Reading an antibody interface on YoeB, substitution by substitution

The surface this antibody Fv covers on YoeB, a putative bacterial mRNA interferase, is mostly helical, with a strand alongside, and mixes hydrophobic side chains with charged ones. All structures and binding outcomes here come from computational prediction, not measurement.

Target sequence: MMIETDKESEEYTFEYTKKYASDIVLHKKSGQKKLLDKIASFLEELSQHPITGTGQVEPLKGYSERNVYSRRIDKKHRLIYEVFEDKKRVALLSAYGHYDE

Starting design: VH: EVQLVESGGVVVQPGGSLRLSCAASGFTFSRYDMSWVRQAPGKGLEWVSLIRRDDGSTYYADSVKGRFTISRDNSKNSLYLQMSSLRAEDTALYYCASARQITLLPFSYALDVWGKGTTVTVSS VL: DIQMTQSPSSLSASVGDRVTITCQASQVDDNSLNWYQQKPGKAPKLLIYDDWRLRTGVPSRFSGSGSGTDFTFTISSLQPEDIATYYCQQSLNYLLTFGPGTKVDIK

Predicted structure:
Amino acid sequence: MMIETDKESEEYTFEYTKKYASDIVLHKKSGQKKLLDKIASFLEELSQHPITGTGQVEPLKGYSERNVYSRRIDKKHRLIYEVFEDKKRVALLSAYGHYDE
Amino acid sequence: EVQLVESGGVVVQPGGSLRLSCAASGFTFSRYDMSWVRQAPGKGLEWVSLIRRDDGSTYYADSVKGRFTISRDNSKNSLYLQMSSLRAEDTALYYCASARQITLLPFSYALDVWGKGTTVTVSS
Amino acid sequence: DIQMTQSPSSLSASVGDRVTITCQASQVDDNSLNWYQQKPGKAPKLLIYDDWRLRTGVPSRFSGSGSGTDFTFTISSLQPEDIATYYCQQSLNYLLTFGPGTKVDIK
Repeated sequence: MMIETDKESEEYTFEYTKKYASDIVLHKKSGQKKLLDKIASFLEELSQHPITGTGQVEPLKGYSERNVYSRRIDKKHRLIYEVFEDKKRVALLSAYGHYDE
Repeated sequence: EVQLVESGGVVVQPGGSLRLSCAASGFTFSRYDMSWVRQAPGKGLEWVSLIRRDDGSTYYADSVKGRFTISRDNSKNSLYLQMSSLRAEDTALYYCASARQITLLPFSYALDVWGKGTTVTVSS
Repeated sequence: DIQMTQSPSSLSASVGDRVTITCQASQVDDNSLNWYQQKPGKAPKLLIYDDWRLRTGVPSRFSGSGSGTDFTFTISSLQPEDIATYYCQQSLNYLLTFGPGTKVDIK
């Protein structure tokens, strides 16, 4: 029957930073469809449960006062995001490169 | 099961006012942005307005700005379009649609669930 | 506002033919483009979002491609049930714009 449905509630909204948006454009220009599909699946999870799920979710060191996490896109790239639980928002910080800093 | 049902379309004179309603069922209405789209007889789709779920921000096509007001009542699972200063060119079938931000980039919407529409005729 | 054009405005093809529709935006915004099908007397239906991604349940004969200002929608093998008008749609800063539509008929 249907594998996915539109009936799932979204709970978190996204804040798209300029850095994240430019990273997505770079991946589009590089023809990275599998990578972009992976990021899309992460956003679906982030809208419902931002600190659990696929991609080896890890809180980032060096952001001790901020709730910043990473998910592994592939060996070169990570999705970096910050969770604002009080506002039910996820800020998408970057999607290019591999760094904790 | 997921359903949007528009109502309130009637014949109205130019310069008149009309309020359209859209009743939502089968999903959590408050979690979706909502939009109105219209289609004049024999013509294409024309986006009219959108209202955000989180902060209630509203956006309008230039053709209706200042004359139409979109609003929502989450407690009633309902979307509204208050139309005023109606003109002949506002004659159309008006659809209610749920808008999803399902893209990788900001400010992009796809209109996922659609109602069957309600007809507004502006005629003297 | 983004202005959008579609080509052709209408077409007729045989069952099994490959059908191609183009959509052009007046400016580059790197945002996503969506495609809708509207059968006569029915509400529109979302087929493709994010340029190439098929909505769940949409047959694989439908596809989308393109970037920047130029986008293409393809039906790889036209079926009788594909008689409809097809619309592209883009959004910029929460404002949505539809293309004028392409009517597809069977010969």

Binder residues carry H: for the heavy chain or L: for the light chain, numbered sequentially along each, and residues without a prefix belong to the target. Initially, CDR-H3 lies against Tyr16 and the helices around Ile24 and Leu36, while CDR-L2 meets Lys28, Lys33 and Asp37. Each design is built on and compared with the baseline, the best design so far.

In CDR-H1, H:Arg31 rests against Glu11, and in CDR-L2, L:Arg53 forms a salt bridge with Asp37. What does H:R31E/L:R53N do?

Prediction: The design comes out behind, and the model cannot place it reliably. Both substitutions remove positive charge beside acidic target residues, which may explain the loss.

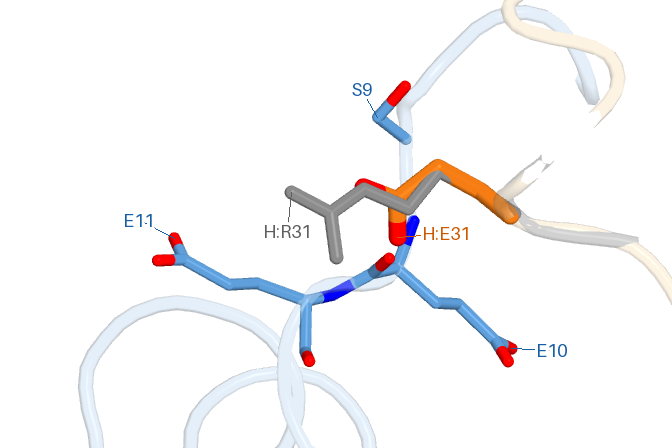
H:R31E overlaid on the earlier pose near Glu10 and Glu11, with the old side chain gray, the new one orange and target residues blue. The close-ups each come from a single predicted structure, whose polar contacts are dashed; a bond that most other predictions lack is treated as absent in the text.

H:Tyr32 has no lasting target contact, and H:Thr103 in CDR-H3 makes a backbone hydrogen bond to Tyr16. How does H:Y32W/H:T103L fare?

Prediction: It comes out far ahead and becomes the baseline. The pose shifts, and L:Asp30 loses its packing on Val25. H:Trp32 reaches Met2, while H:Leu103 keeps the backbone bond and nestles against Phe14, Leu43 and Glu44. Added hydrophobic burial is a likely reason, though the credit cannot be divided.

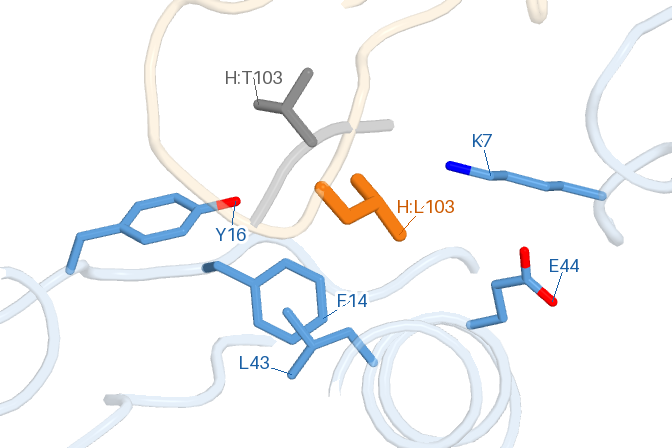
H:T103L with Phe14, Tyr16, Leu43 and Glu44.

H:Arg31 now lies against Lys7 and hydrogen-bonds to its backbone, while H:Asp112 in CDR-H3 grazes Met2. What follows from H:R31F/H:D112H?

Prediction: The pair is predicted to bind worse. H:Phe31 makes a backbone hydrogen bond with Lys7 and contacts Lys7 and Glu10, H:His112 meets Glu4, and L:Asp30 regains Val25. An aromatic ring may suit this charged stretch less well than arginine, but either substitution could be responsible.

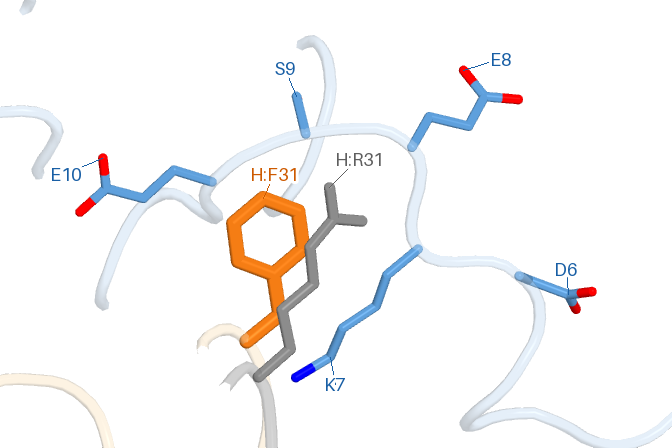
H:R31F beside the stretch from Asp6 to Glu10.

H:Phe27 in CDR-H1 sits against Met2, and L:Arg55 in CDR-L2 brushes Met1. Does H:F27L/L:R55P matter?

Prediction: It is predicted to be harmless but no improvement, so the baseline stays. The pose moves, and neither new residue holds a contact, suggesting that these touches at the target's N-terminus contribute little.

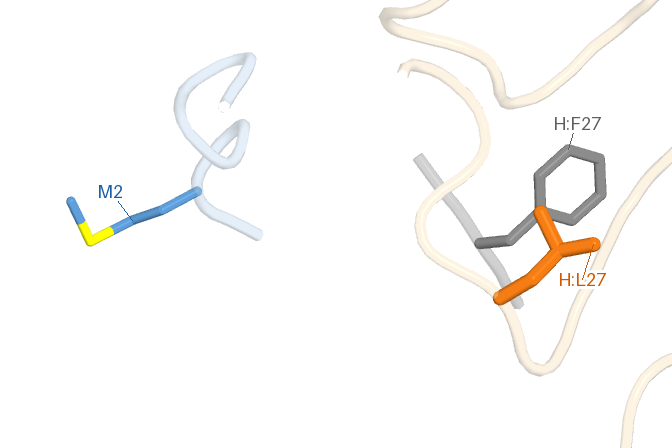
H:F27L near Met2.

H:Trp32 contacts Met2, and H:Leu103 lies against Phe14, Leu43 and Glu44 while bonding to Tyr16. What about H:W32Y/H:L103P?

Prediction: The calculation strongly disfavors it. H:Tyr32 only skims Ile3, H:Pro103 skims Tyr16 and Leu43, and the shifted pose loses a salt bridge from H:Arg53 in CDR-H2 to Glu11. Proline lacks both leucine's reach and a backbone NH, which plausibly costs the packing and the hydrogen bond.

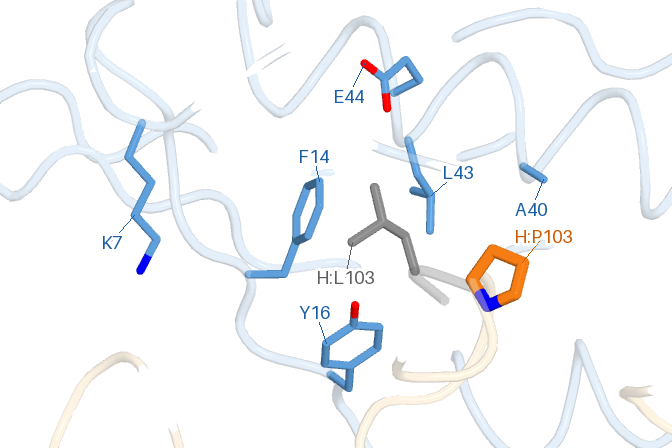
H:L103P with Phe14, Tyr16, Leu43 and Glu44.

In CDR-H3, H:Leu104 sits among Ile24, Leu36, Ile39 and Ala40, with a backbone hydrogen bond to Tyr20. What is the effect of H:L104T?

Prediction: It is predicted to destabilize the complex. Threonine keeps the hydrogen bond but packs only against Ala40, and neighboring H:Leu105 loses Ala21. It is probably too short and polar for this hydrophobic pocket.

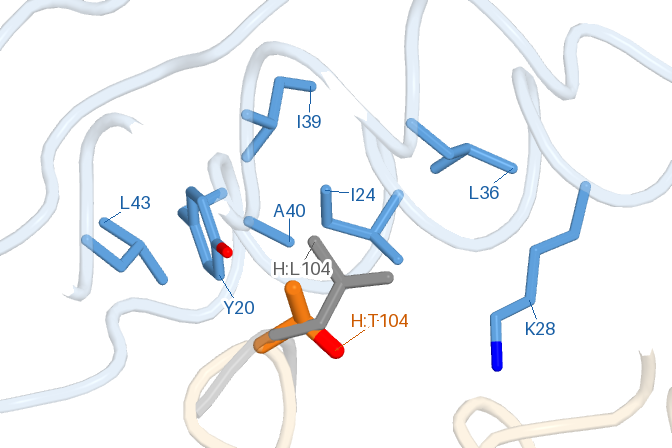
H:L104T among Tyr20, Ile24, Leu36, Ile39 and Ala40.

H:Gln101, also in CDR-H3, makes no consistent target contact. What does H:Q101W bring?

Prediction: The design falls far behind in the prediction. Tryptophan both packs against Tyr16 and hydrogen-bonds to it, so the contacts do not explain the result.

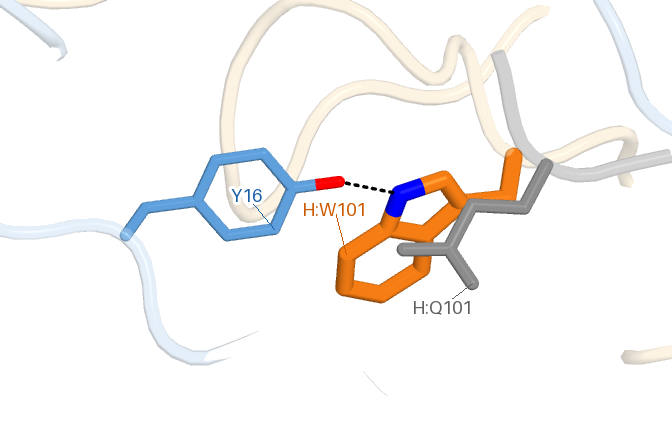
H:Q101W beside Tyr16.

H:Arg31 engages Lys7, and H:Leu103 occupies the patch at Phe14, Leu43 and Glu44. Where does H:R31L/H:L103N land?

Prediction: It is predicted to bind much worse. H:Leu31 hardly reaches Lys7, and H:Asn103 retains only Leu43 and the Tyr16 bond. As the pose shifts, L:Asp30 regains Val25 but H:Arg53 loses Glu11. A polar amide probably covers the patch poorly, although both substitutions shed contacts.

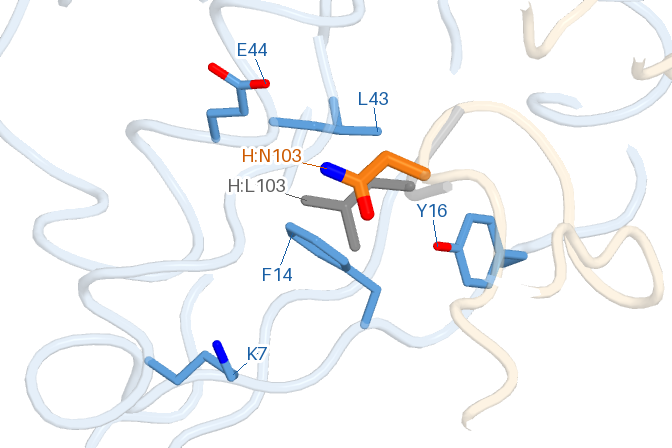
H:L103N with Phe14, Tyr16, Leu43 and Glu44.

L:Arg55 has only its glancing contact with Met1. How does L:R55F compare?

Prediction: The substitution is predicted to be harmful. Phenylalanine finds no stable partner, the pose moves and H:Leu104 loses Ala40. Since the design with proline here held level, the cost may be an indirect effect of the ring rather than the missing arginine.

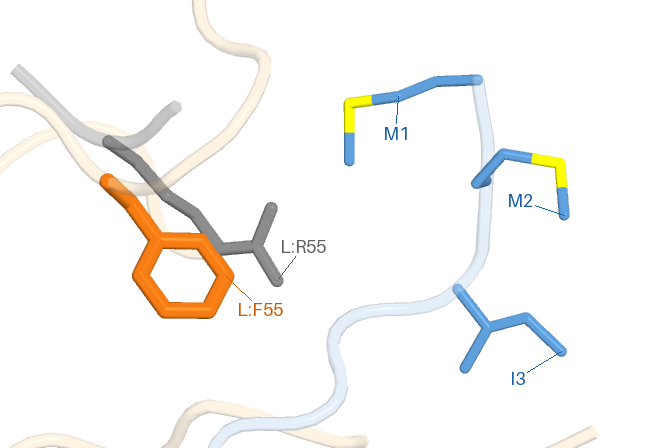
L:R55F near Met1, Met2 and Ile3.

H:Leu103 rests on Phe14, Leu43 and Glu44. What happens with its isomer, in H:L103I?

Prediction: The calculation disfavors it. Isoleucine keeps those contacts and the Tyr16 bond, and adds Ala40, so the contacts alone offer no explanation. Branching next to the backbone may fit less comfortably here.

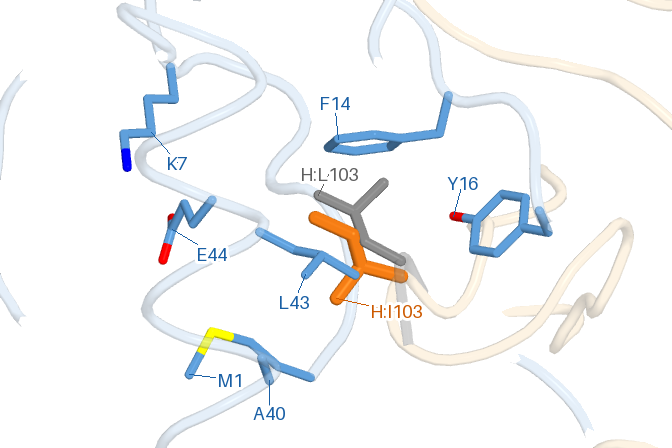
H:L103I with Phe14, Tyr16, Ala40, Leu43 and Glu44.

The patch under H:Leu103 includes the acidic Glu44, and L:Asp51 in CDR-L2 pairs with Lys28. How does H:L103R/L:D51Q turn out?

Prediction: It is predicted to destabilize the complex greatly. H:Arg103 keeps Phe14, Leu43 and the Tyr16 bond and forms salt bridges with Glu11 and Glu44. H:Arg31 also pairs with Glu11, and L:Asp30 regains Val25, but L:Gln51 scarcely meets Lys28. Losing that salt bridge, or partly burying arginine's charge, may outweigh the gains.

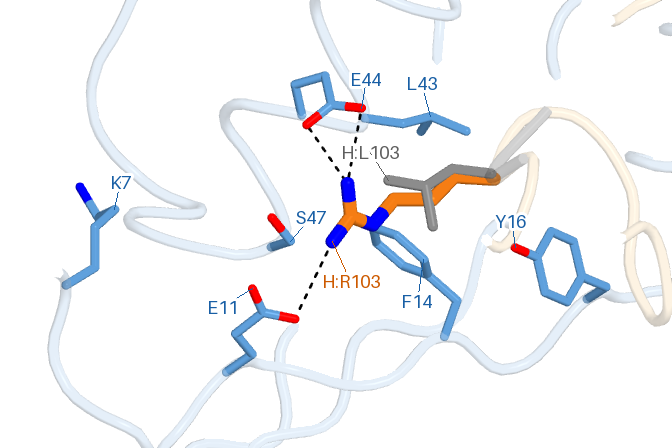
H:L103R with Glu11, Phe14, Leu43 and Glu44.

H:Ser98, at the base of CDR-H3, grazes Met2, as L:Arg55 does Met1. Does H:S98L/L:R55M change anything?

Prediction: The design comes out about level in the prediction and is not kept. Neither new side chain settles on the target, again suggesting that these fringe contacts matter little.

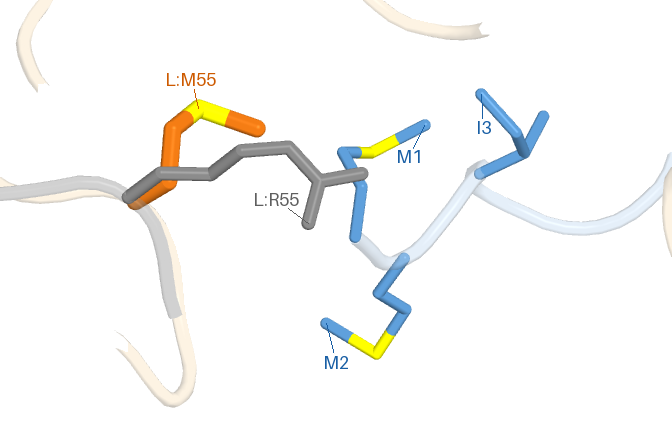
L:R55M near Met1, Met2 and Ile3.

H:Leu104 fills the pocket of Ile24, Leu36, Ile39 and Ala40. What does H:L104I do there?

Prediction: It is predicted to be harmless, and the baseline is unchanged. Isoleucine gives up Ala40 but holds the rest, including the Tyr20 bond. Set beside threonine, it suggests that hydrophobic bulk matters more here than exact shape.

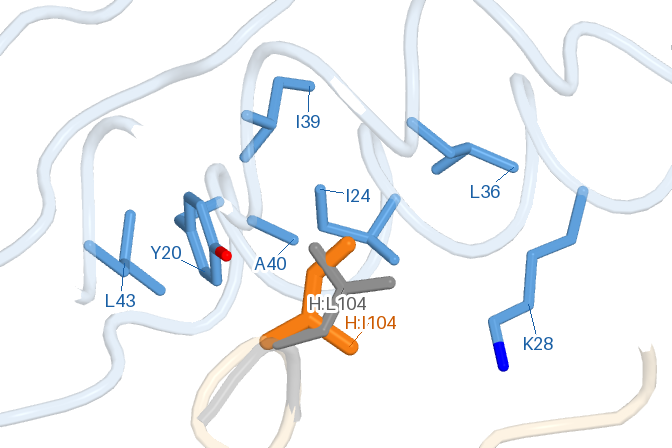
H:L104I among Tyr20, Ile24, Leu36, Ile39 and Ala40.

Next along the loop, H:Leu105 lies against Ala21 and Ile24. What comes of H:L105V?

Prediction: It is predicted to be helpful and becomes the baseline. The pose shifts, and valine merely brushes Tyr16 and Lys28. Its own contacts do not account for the gain, but a smaller side chain may let the loop settle better.

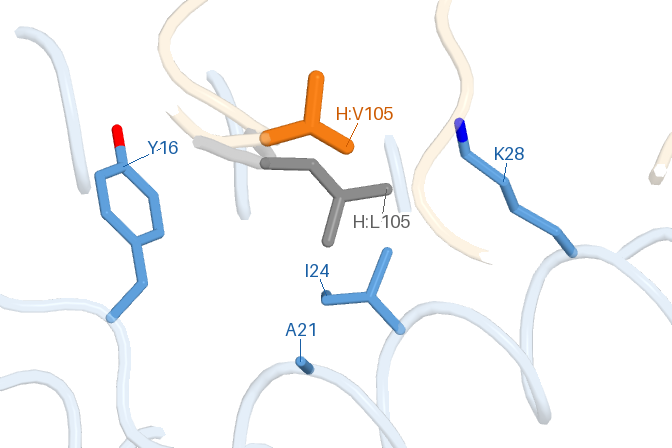
H:L105V with Tyr16, Ala21, Ile24 and Lys28.

H:Arg53 pairs with Glu11, and H:Leu104 lies against Ile24, Leu36 and Ile39. What is the result of H:R53E/H:L104S?

Prediction: The design is predicted to bind far worse, and no dependable pose emerges. Glutamate would be expected to repel Glu11 and serine to leave the pocket largely empty, and either could explain it.

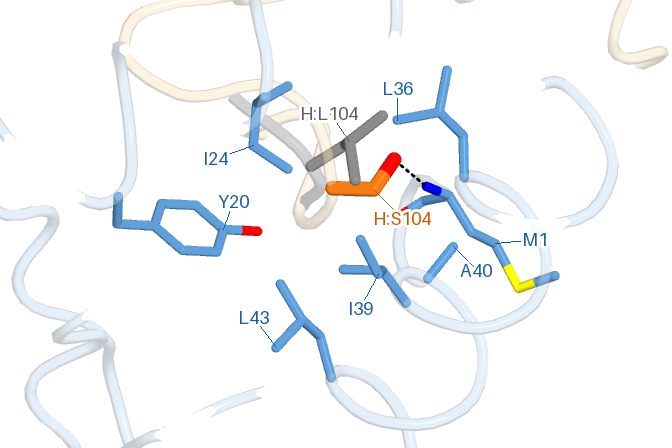
H:L104S with Tyr20, Ile24, Leu36 and Ile39.

H:Leu103 covers Phe14, Leu43 and Glu44, while H:Val105 lightly touches Tyr16 and Lys28. What if they trade places, in H:L103V/H:V105L?

Prediction: The swap is strongly disfavored by the calculation. H:Val103 keeps the Tyr16 bond and meets Ala40 and Leu43 but loses Phe14 and Glu44, while H:Leu105 returns to Ala21 and Ile24. In the shifted pose, L:Asp50 pairs with Lys28 and H:Arg53 loses Glu11. Valine is probably too short at H:103, and the swap also undoes the gain at H:105.

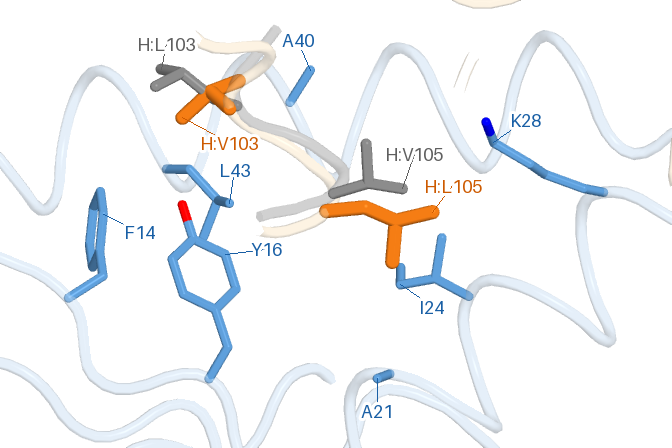
H:L103V/H:V105L with Phe14, Ala21, Ile24, Ala40 and Leu43.

L:Asp29 in CDR-L1 skims Val25, and L:Trp52 in CDR-L2 lies across Lys33, Leu36 and Asp37. How does L:D29F/L:W52Y compare?

Prediction: It is predicted to bind about equally well and is not carried forward. L:Phe29 finds no lasting contact. L:Tyr52 preserves the packing and adds hydrogen bonds to Asp37 and the Lys33 backbone, so either aromatic ring seems to serve.

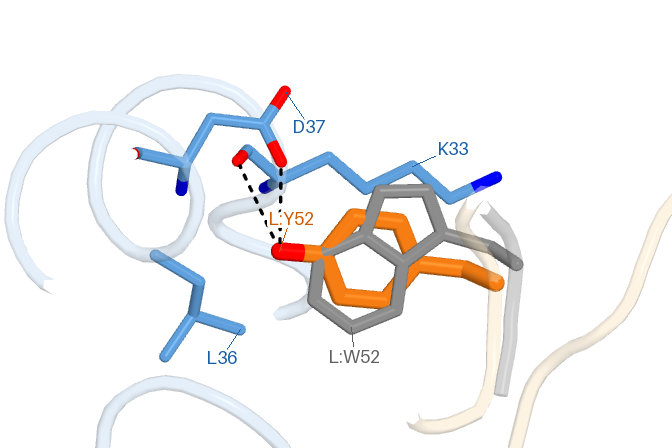
L:W52Y with Lys33, Leu36 and Asp37.

L:Asp30 in CDR-L1 only just reaches Val25, and L:Arg53 pairs with Asp37. What does L:D30L/L:R53K do?

Prediction: It is predicted to stabilize the complex and becomes the baseline. L:Leu30 spreads over Ala21, Ile24, Val25 and Lys28, L:Lys53 keeps the Asp37 salt bridge, and L:Asp50 gains one with Lys28. Leucine plausibly suits this largely nonpolar helix face better than aspartate, though it is not tested alone.

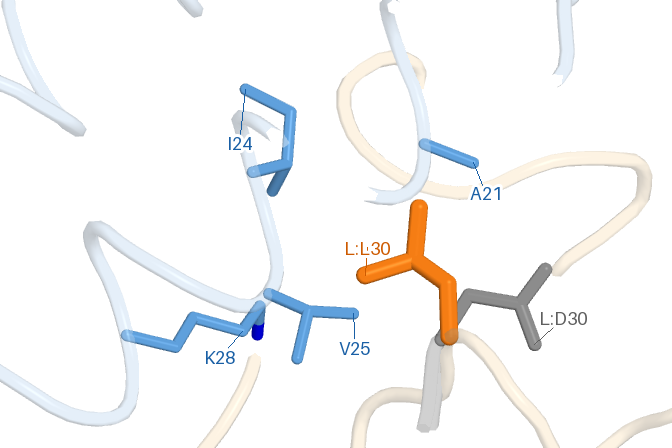
L:D30L with Ala21, Ile24, Val25 and Lys28.

This last design is the best overall. It carries H:Y32W/H:T103L/H:L105V/L:D30L/L:R53K, has a confidently modelled interface, and is predicted to bind far better than the start.

Final design: VH: EVQLVESGGVVVQPGGSLRLSCAASGFTFSRWDMSWVRQAPGKGLEWVSLIRRDDGSTYYADSVKGRFTISRDNSKNSLYLQMSSLRAEDTALYYCASARQILLVPFSYALDVWGKGTTVTVSS VL: DIQMTQSPSSLSASVGDRVTITCQASQVDLNSLNWYQQKPGKAPKLLIYDDWKLRTGVPSRFSGSGSGTDFTFTISSLQPEDIATYYCQQSLNYLLTFGPGTKVDIK

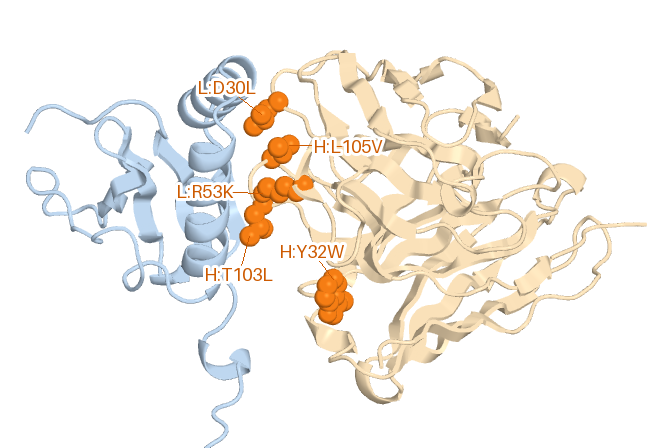
The final complex, with the target pale blue, the binder pale orange and side chains that differ from the start as orange spheres.

The predictions favor a hydrophobic CDR-H3 tip held by backbone hydrogen bonds to Tyr16 and Tyr20. At H:103, against Phe14, Leu43 and Glu44, they prefer leucine even to isoleucine. The pocket of Ile24, Leu36 and Ile39 takes leucine or isoleucine at H:104. Valine is preferred to leucine at H:105, and H:Pro106 rests on Tyr16. The favored light chain places leucine at L:30 over Ala21, Ile24 and Val25, and an aromatic ring at L:52 against Lys33 and Asp37.

Around this core, the favored design matches the target's charges: H:Arg31 with Asp6, H:Arg53 with Glu11, L:Asp50 and L:Asp51 with Lys28, and L:Lys53 with Asp37. Designs that remove or reverse such charges fall behind in the prediction, although each also carries another substitution. The calculation also disfavors designs with short or polar side chains at H:103 or H:104, proline at H:103, tryptophan at H:101 or phenylalanine at L:55, and added contacts alone do not reliably improve predicted binding.